Side-chain substitutions in a nanobody against a DUF6894 protein

The target is a DUF6894 domain-containing protein from Bradyrhizobium.

Target sequence: MPRYFFHIHDGHSVLDDVGLDLPDISAARTTAIELSGEILKHDVMDPLLHYISWQVEVSDSPELGGRSLFVLQFSVEG

Starting nanobody, numbered sequentially along the chain: EVQLVESGGGVVQPGGSLRLSCAASGFTSSFYKMYWYRQAAGIERELIAAIYSSGRTAYVDSVKGRFTISRDNSENTMYLQMNSLRAEDTGLYYCARLELIFLPRPRVEFHKSWGQGTLVTVSS

The two are predicted to dock like this:
């Protein structure tokens, strides 16, 4: 199984150095959406959170500079 | 184990200024957010300011324009510059550091670490 890494970017990178073995890119996309939902749920509960922008990048590497397979971009604009 | 040590608290007159520091050590992950909270006697601890890993900041209305949260480039130290202090700002000031913990299953945990607090007393 390929290993996928789920990095979070919001002007600074939070790198996934663990990764997850998944059968294909479709499974990686589902995982990225679920991870994004967890982050959003936490951020929505934050009384100071307004107008955020961040990404979940799915990569083939635990480090910056690996191959970016796809990116989910999230922004809340008012 | 993450450790947070606040410093810079003290006694100051109304209208005065203080700068608080929060030194972090023992972390193994980058922070997602860092916070300042305060707790007055007999009241629940309240969130007053936050800084994101991006450098973006947010404040509650009662401190906006008077307090400024910042950090150094290393993730090690966060600051709270407090100007135009009032008696109602008296309390124990805590910093907190929020980290994302990646798990082997497709999920994250949010892990929040707390300091022990530094006392700010605003009195004439």

All structures and effects described here are computed, not measured.

Design 1. K33F, in the nanobody's CDR1, gives weaker predicted binding than the starting sequence, which serves as the reference until a variant improves on it. Lys33 forms salt bridges with target Asp43 and Asp46. Phenylalanine cannot pair with these carboxylates, a likely cause of the loss, although the variant's placement is too uncertain to assign new contacts.

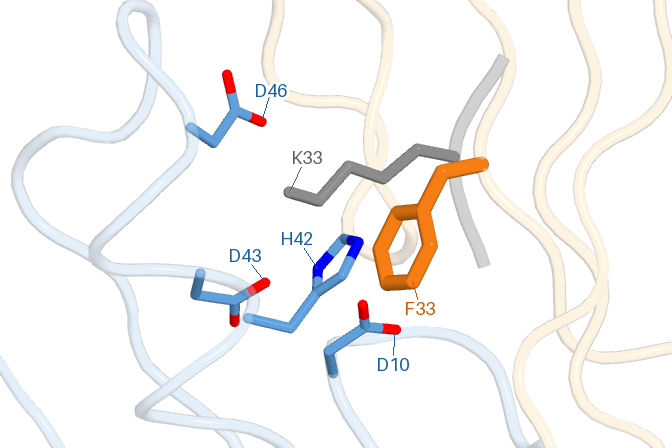
K33F laid onto the reference pose near target Asp43 and Asp46, with the old side chain gray, the new one orange and target residues blue. Here and below, any dashes link polar atoms that lie close in one sampled model; only those that persist from model to model count as bonds in the text.

Design 2. With S54M in CDR2, predicted affinity is lower. Ser54 lies against target Asp10 and hydrogen-bonds to its backbone. No reliable binding geometry emerges for the methionine variant, but a nonpolar side chain plausibly suits this polar loop less well.

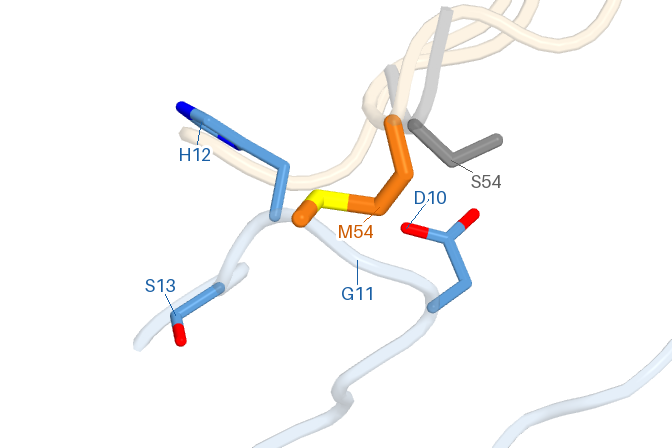
S54M superimposed on the reference pose beside target Asp10, Gly11, His12 and Ser13.

Design 3. F102L, in CDR3, makes a far better predicted binder. Phe102 contacts target Ile8, Val14 and Asp16, and leucine keeps Val14 and Asp16. Elsewhere, binder Ser30 gains target His12 and binder Phe31 gains target Ile8 and Asp10, while some CDR3 packing is lost. The smaller side chain may let the loops settle more comfortably. This design becomes the reference.

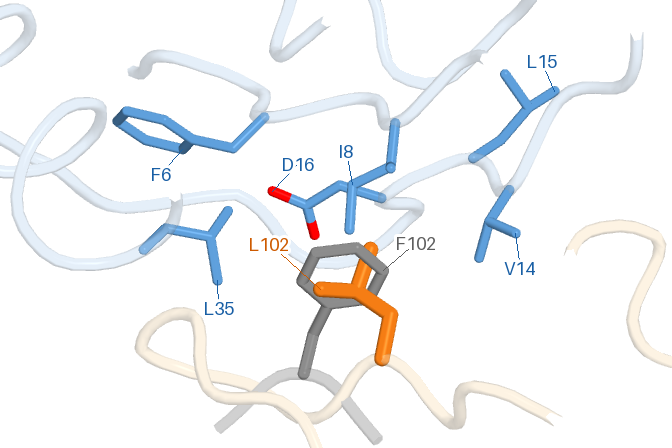
F102L among target Ile8, Val14, Asp16 and Leu35.

Design 4. The CDR3 substitution V108K is computed to be highly unfavorable. Val108 rests on Glu38 and Ile39 of the target helix, and its backbone hydrogen-bonds to Glu38. In a shifted pose, lysine instead meets target Phe6 and Leu20 and forms a salt bridge with Asp16. The new ion pair apparently cannot replace a short hydrophobic side chain seated on the helix.

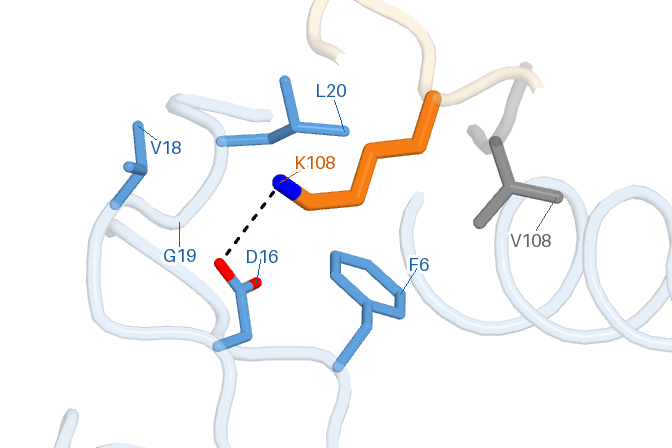
V108K near target Phe6, Asp16 and Leu20, with the reference binder laid onto the new pose.

Design 5. Predicted binding is stronger with S54N in CDR2. In the current reference, Ser54 only grazes target Asp10. Asparagine lightly brushes Tyr51 and Ser53 of the target as well, and binder Tyr52 gains a hydrogen bond to target Asp46. A polar group with a little more reach may help, though such faint contacts do not settle the cause. S54N joins F102L in the reference.

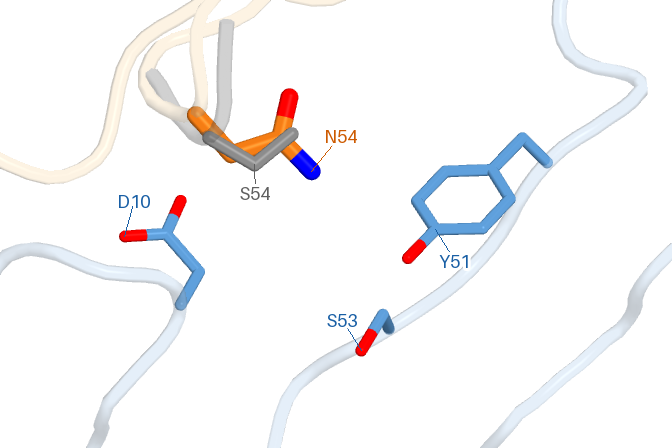
S54N beside target Asp10, Tyr51 and Ser53.

Design 6. F110Y, in CDR3, leaves predicted affinity much lower. Phe110 sits against target Ile39 and His42, whereas tyrosine retains only a marginal contact with His42. Binder Ser30 and Phe31 also lose contacts. The added hydroxyl is probably hard to accommodate where the ring meets the helix.

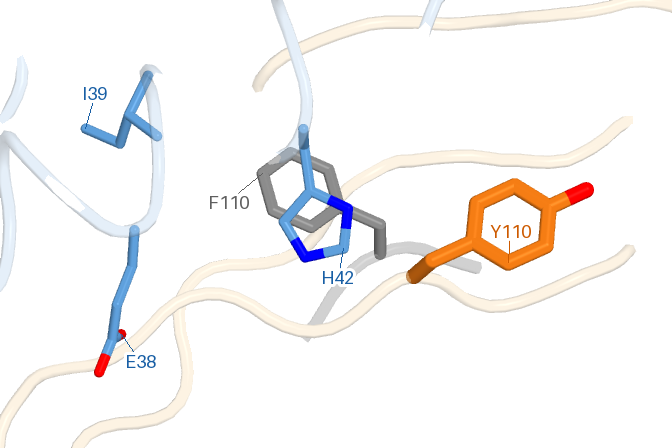
F110Y next to target Glu38, Ile39 and His42.

Design 7. The CDR3 variant V108H is a poorer predicted binder. Histidine lies against target Thr31 and Leu35, giving up valine's packing on Glu38 and Ile39 and the backbone hydrogen bond to Glu38. As with lysine, a larger and more polar residue leaves the valine site, which suggests that the site suits a compact hydrophobic group.

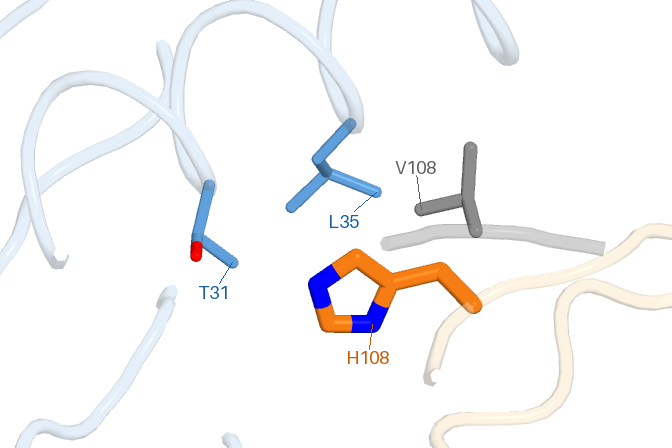
V108H near target Thr31 and Leu35, with the reference binder superimposed on the new pose.

Design 8. S53G, in CDR2, leaves predicted binding essentially unchanged, and the reference keeps serine. Binder Ser53 hydrogen-bonds to target Asp10 and, through its backbone, to His12, while glycine only skims both. Binder Ser30 gains a backbone hydrogen bond to target His12, and binder Tyr52 meets target Tyr51, which may offset the loss.

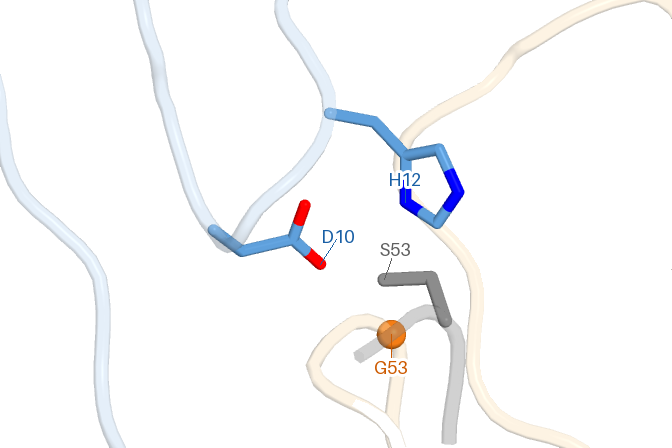
S53G beside target Asp10 and His12.

Design 9. R105G, in CDR3, is computed to be favorable. Arginine and glycine alike make only glancing contact with target Leu20, so local contacts do not explain the gain. In CDR1, Tyr32 gains packing against target Asp10 and Trp54 and a hydrogen bond to Asp43, while binder Phe31 leaves target Ile8 and Asp10. Glycine may ease the loop's bend between Pro104 and Pro106. The reference now carries S54N/F102L/R105G.

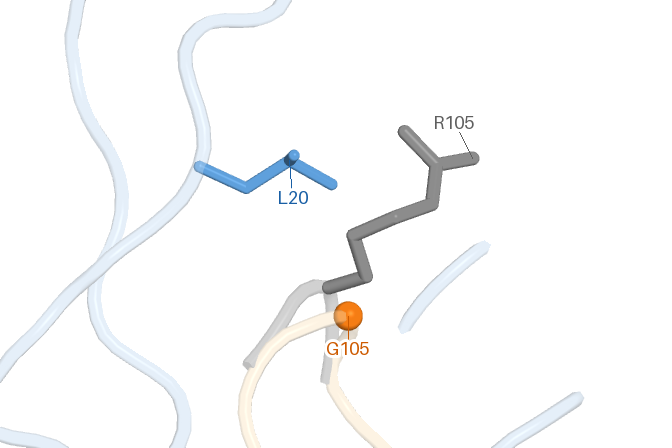
R105G near target Leu20.

Design 10. Predicted binding is much weaker with F110T in CDR3. Threonine keeps contact with target His42 and hydrogen-bonds to Glu38, but the packing on Ile39 disappears and the binder shifts. Taken with F110Y, this suggests that the helix needs a side chain here that is both large and nonpolar.

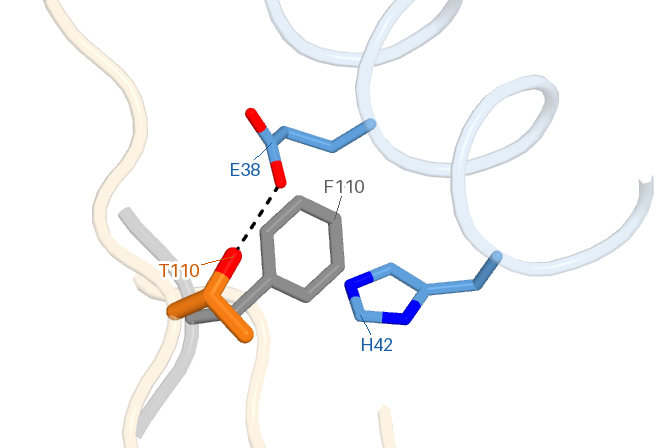
F110T beside target Glu38 and His42, with the reference binder laid onto the new pose.

Design 11. L102W, in CDR3, yields a far poorer predicted binder. Leu102 now contacts target Val14, Asp16 and Leu35. Tryptophan keeps Val14 and Asp16, adds Ile8 and hydrogen-bonds to the backbone of target Phe6, but it loses Leu35. Despite its added interactions, the bulky indole seems to fit less well than leucine between the target's loop and helix.

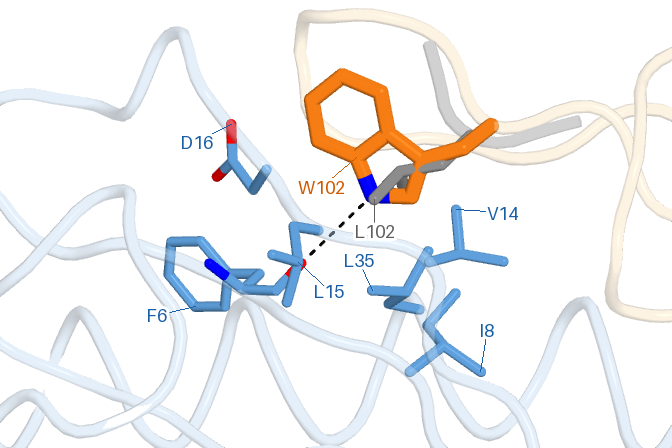
L102W among target Phe6, Ile8, Val14, Asp16 and Leu35.

Design 12. With Y35N in CDR1, predicted affinity is far lower. Tyr35 hydrogen-bonds to target Asp46, which asparagine scarcely reaches. An amide can also donate a hydrogen bond, so the likely difficulty is length: tyrosine's rigid ring holds its donor much farther from the backbone.

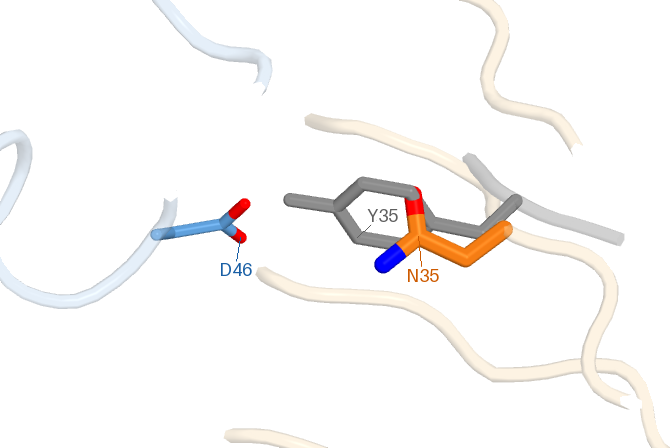
Y35N near target Asp46.

Design 13. L102F, which restores the starting residue in CDR3, is computed to be strongly unfavorable. Like tryptophan, phenylalanine contacts target Ile8, Val14 and Asp16 and misses Leu35. The preference for leucine seen in design 3 therefore holds with S54N and R105G present, consistent with a site poorly shaped for aromatic rings.

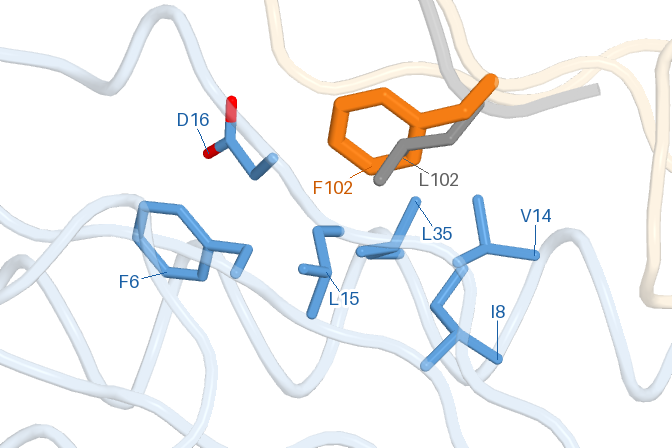
L102F among target Ile8, Val14, Asp16 and Leu35.

Design 14. F31Q, in CDR1, weakens predicted binding. Phe31 makes only slight contact with target His12, whereas glutamine lies against it and adds a backbone hydrogen bond. Meanwhile, binder Ser30 loses His12, and binder Tyr32 moves to it from target Asp10 and Asp43. Phenylalanine may help to organize CDR1, but its direct contacts do not account for the result.

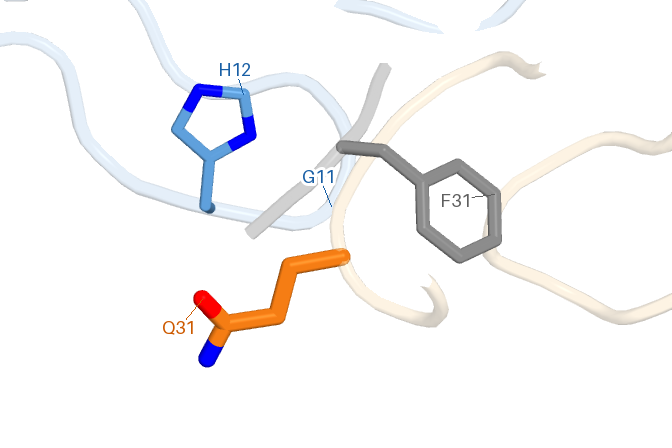
F31Q beside target Gly11 and His12, with the reference binder overlaid on the new pose.

Design 15. Predicted affinity is about the same with R56Y in CDR2, and the substitution is not carried forward. Arg56 lies against target Tyr51 and forms a salt bridge with Glu77. Tyrosine preserves the Tyr51 contact without the ion pair, so packing may matter more than charge here.

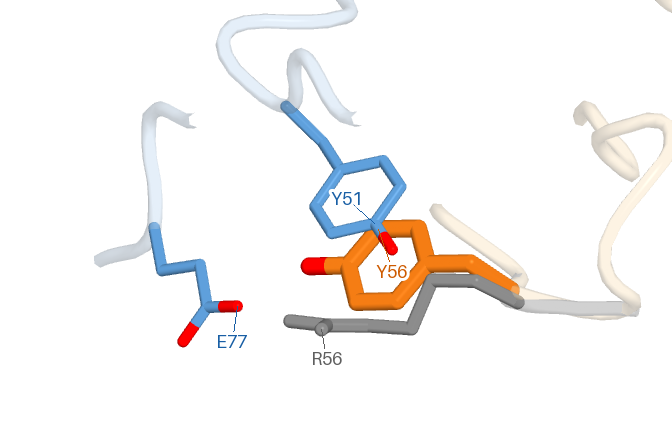
R56Y next to target Tyr51 and Glu77.

Design 16. P106L, in CDR3, gives a poorer predicted binder. Pro106 nestles against target Phe6, Thr31 and Leu35, and leucine retains only Phe6. Proline's compact ring probably both fits this junction of strand and helix and restrains the binder loop in a way that leucine cannot.

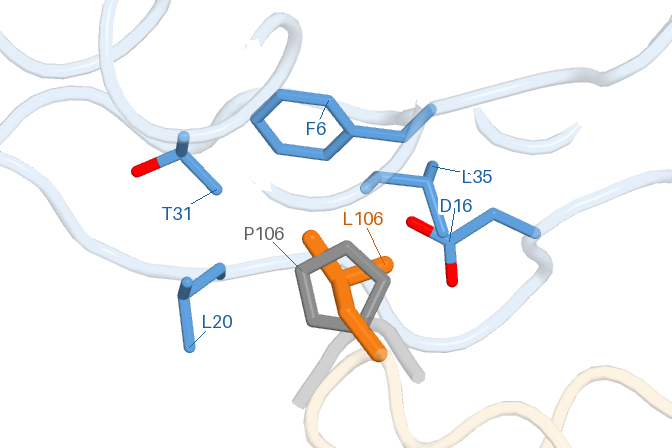
P106L among target Phe6, Leu20, Thr31 and Leu35.

Design 17. N54Q, in CDR2, makes no appreciable difference to predicted binding, so asparagine stays. In this reference, Asn54 shares a main-chain hydrogen bond with target Asp10, and it both touches and hydrogen-bonds to target Tyr51. Glutamine instead lies against Asp10 and bonds to its backbone, suggesting that either amide can serve. Binder Tyr32 loses its contacts with target Asp10, Asp43 and Trp54, as it does in designs 11, 13 and 16, so that loss alone is unlikely to explain their weaker predicted binding.

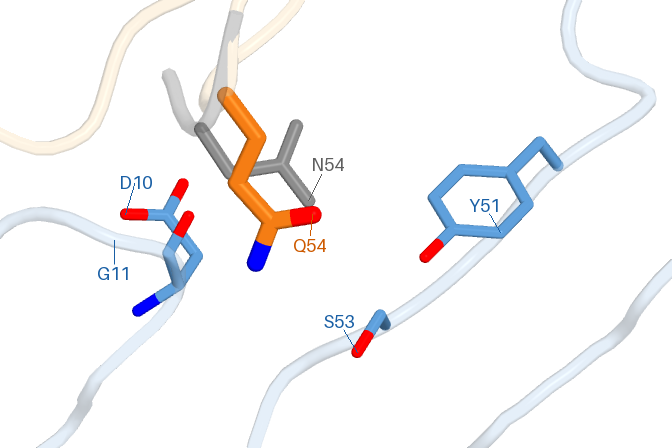
N54Q beside target Asp10, Gly11, Tyr51 and Ser53.

Design 18. The CDR3 substitution P104G lowers predicted affinity. Pro104 rests on target Val18, while glycine makes only faint contact with Val18 and Asp16. Removing the ring takes away nonpolar surface and probably loosens the loop, and either effect could contribute.

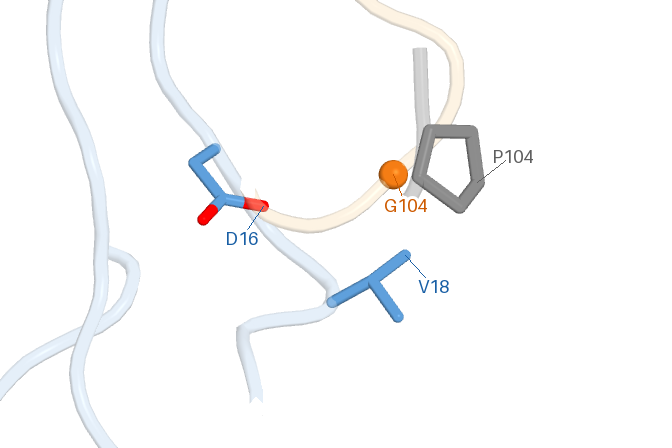
P104G near target Asp16 and Val18.

The best of the series is design 9, S54N/F102L/R105G. It is a far better predicted binder than the starting nanobody, and its interface is modelled with confidence.

Final sequence: EVQLVESGGGVVQPGGSLRLSCAASGFTSSFYKMYWYRQAAGIERELIAAIYSNGRTAYVDSVKGRFTISRDNSENTMYLQMNSLRAEDTGLYYCARLELILLPGPRVEFHKSWGQGTLVTVSS

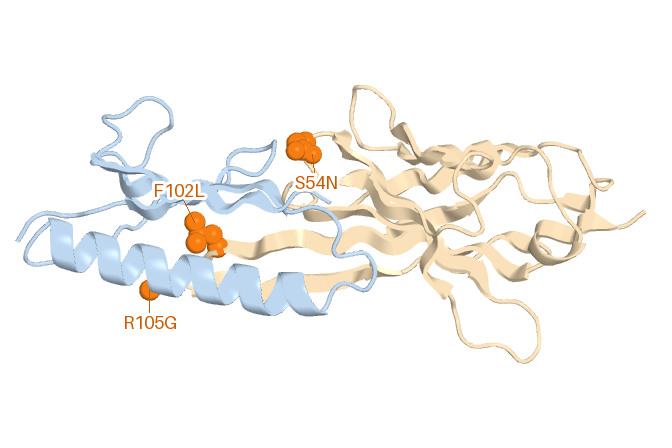
The final complex, with the target pale blue, the binder pale orange and the side chains that differ from the start as orange spheres.

Against this target, the predictions favor a CDR3 with closely fitted nonpolar side chains. Binder Val108 and Phe110 cover the target helix at Glu38, Ile39 and His42, and binder Leu102 spans target Val14, Asp16 and Leu35. Prolines suit binder positions 104 and 106, the former against target Val18 and the latter against Phe6, Thr31 and Leu35, with glycine preferred to arginine between them.

In CDR1 and CDR2, the predictions favor polar partners for the target's acidic residues. These are a positive charge at binder position 33 and a long hydrogen-bond donor at 35, both facing target Asp46, and an amide at 54 beside target Asp10. Phenylalanine is preferred to glutamine at binder position 31, while 53 tolerates glycine and 56 tolerates tyrosine.

The predictions disfavor aromatic rings at binder position 102, larger polar residues at 108, hydroxyl-bearing residues at 110, and nonpolar replacements at 33 or 54. In the CDR3 variants, a new hydrogen bond or salt bridge does not make up for the predicted cost of losing a well-fitted hydrophobic side chain.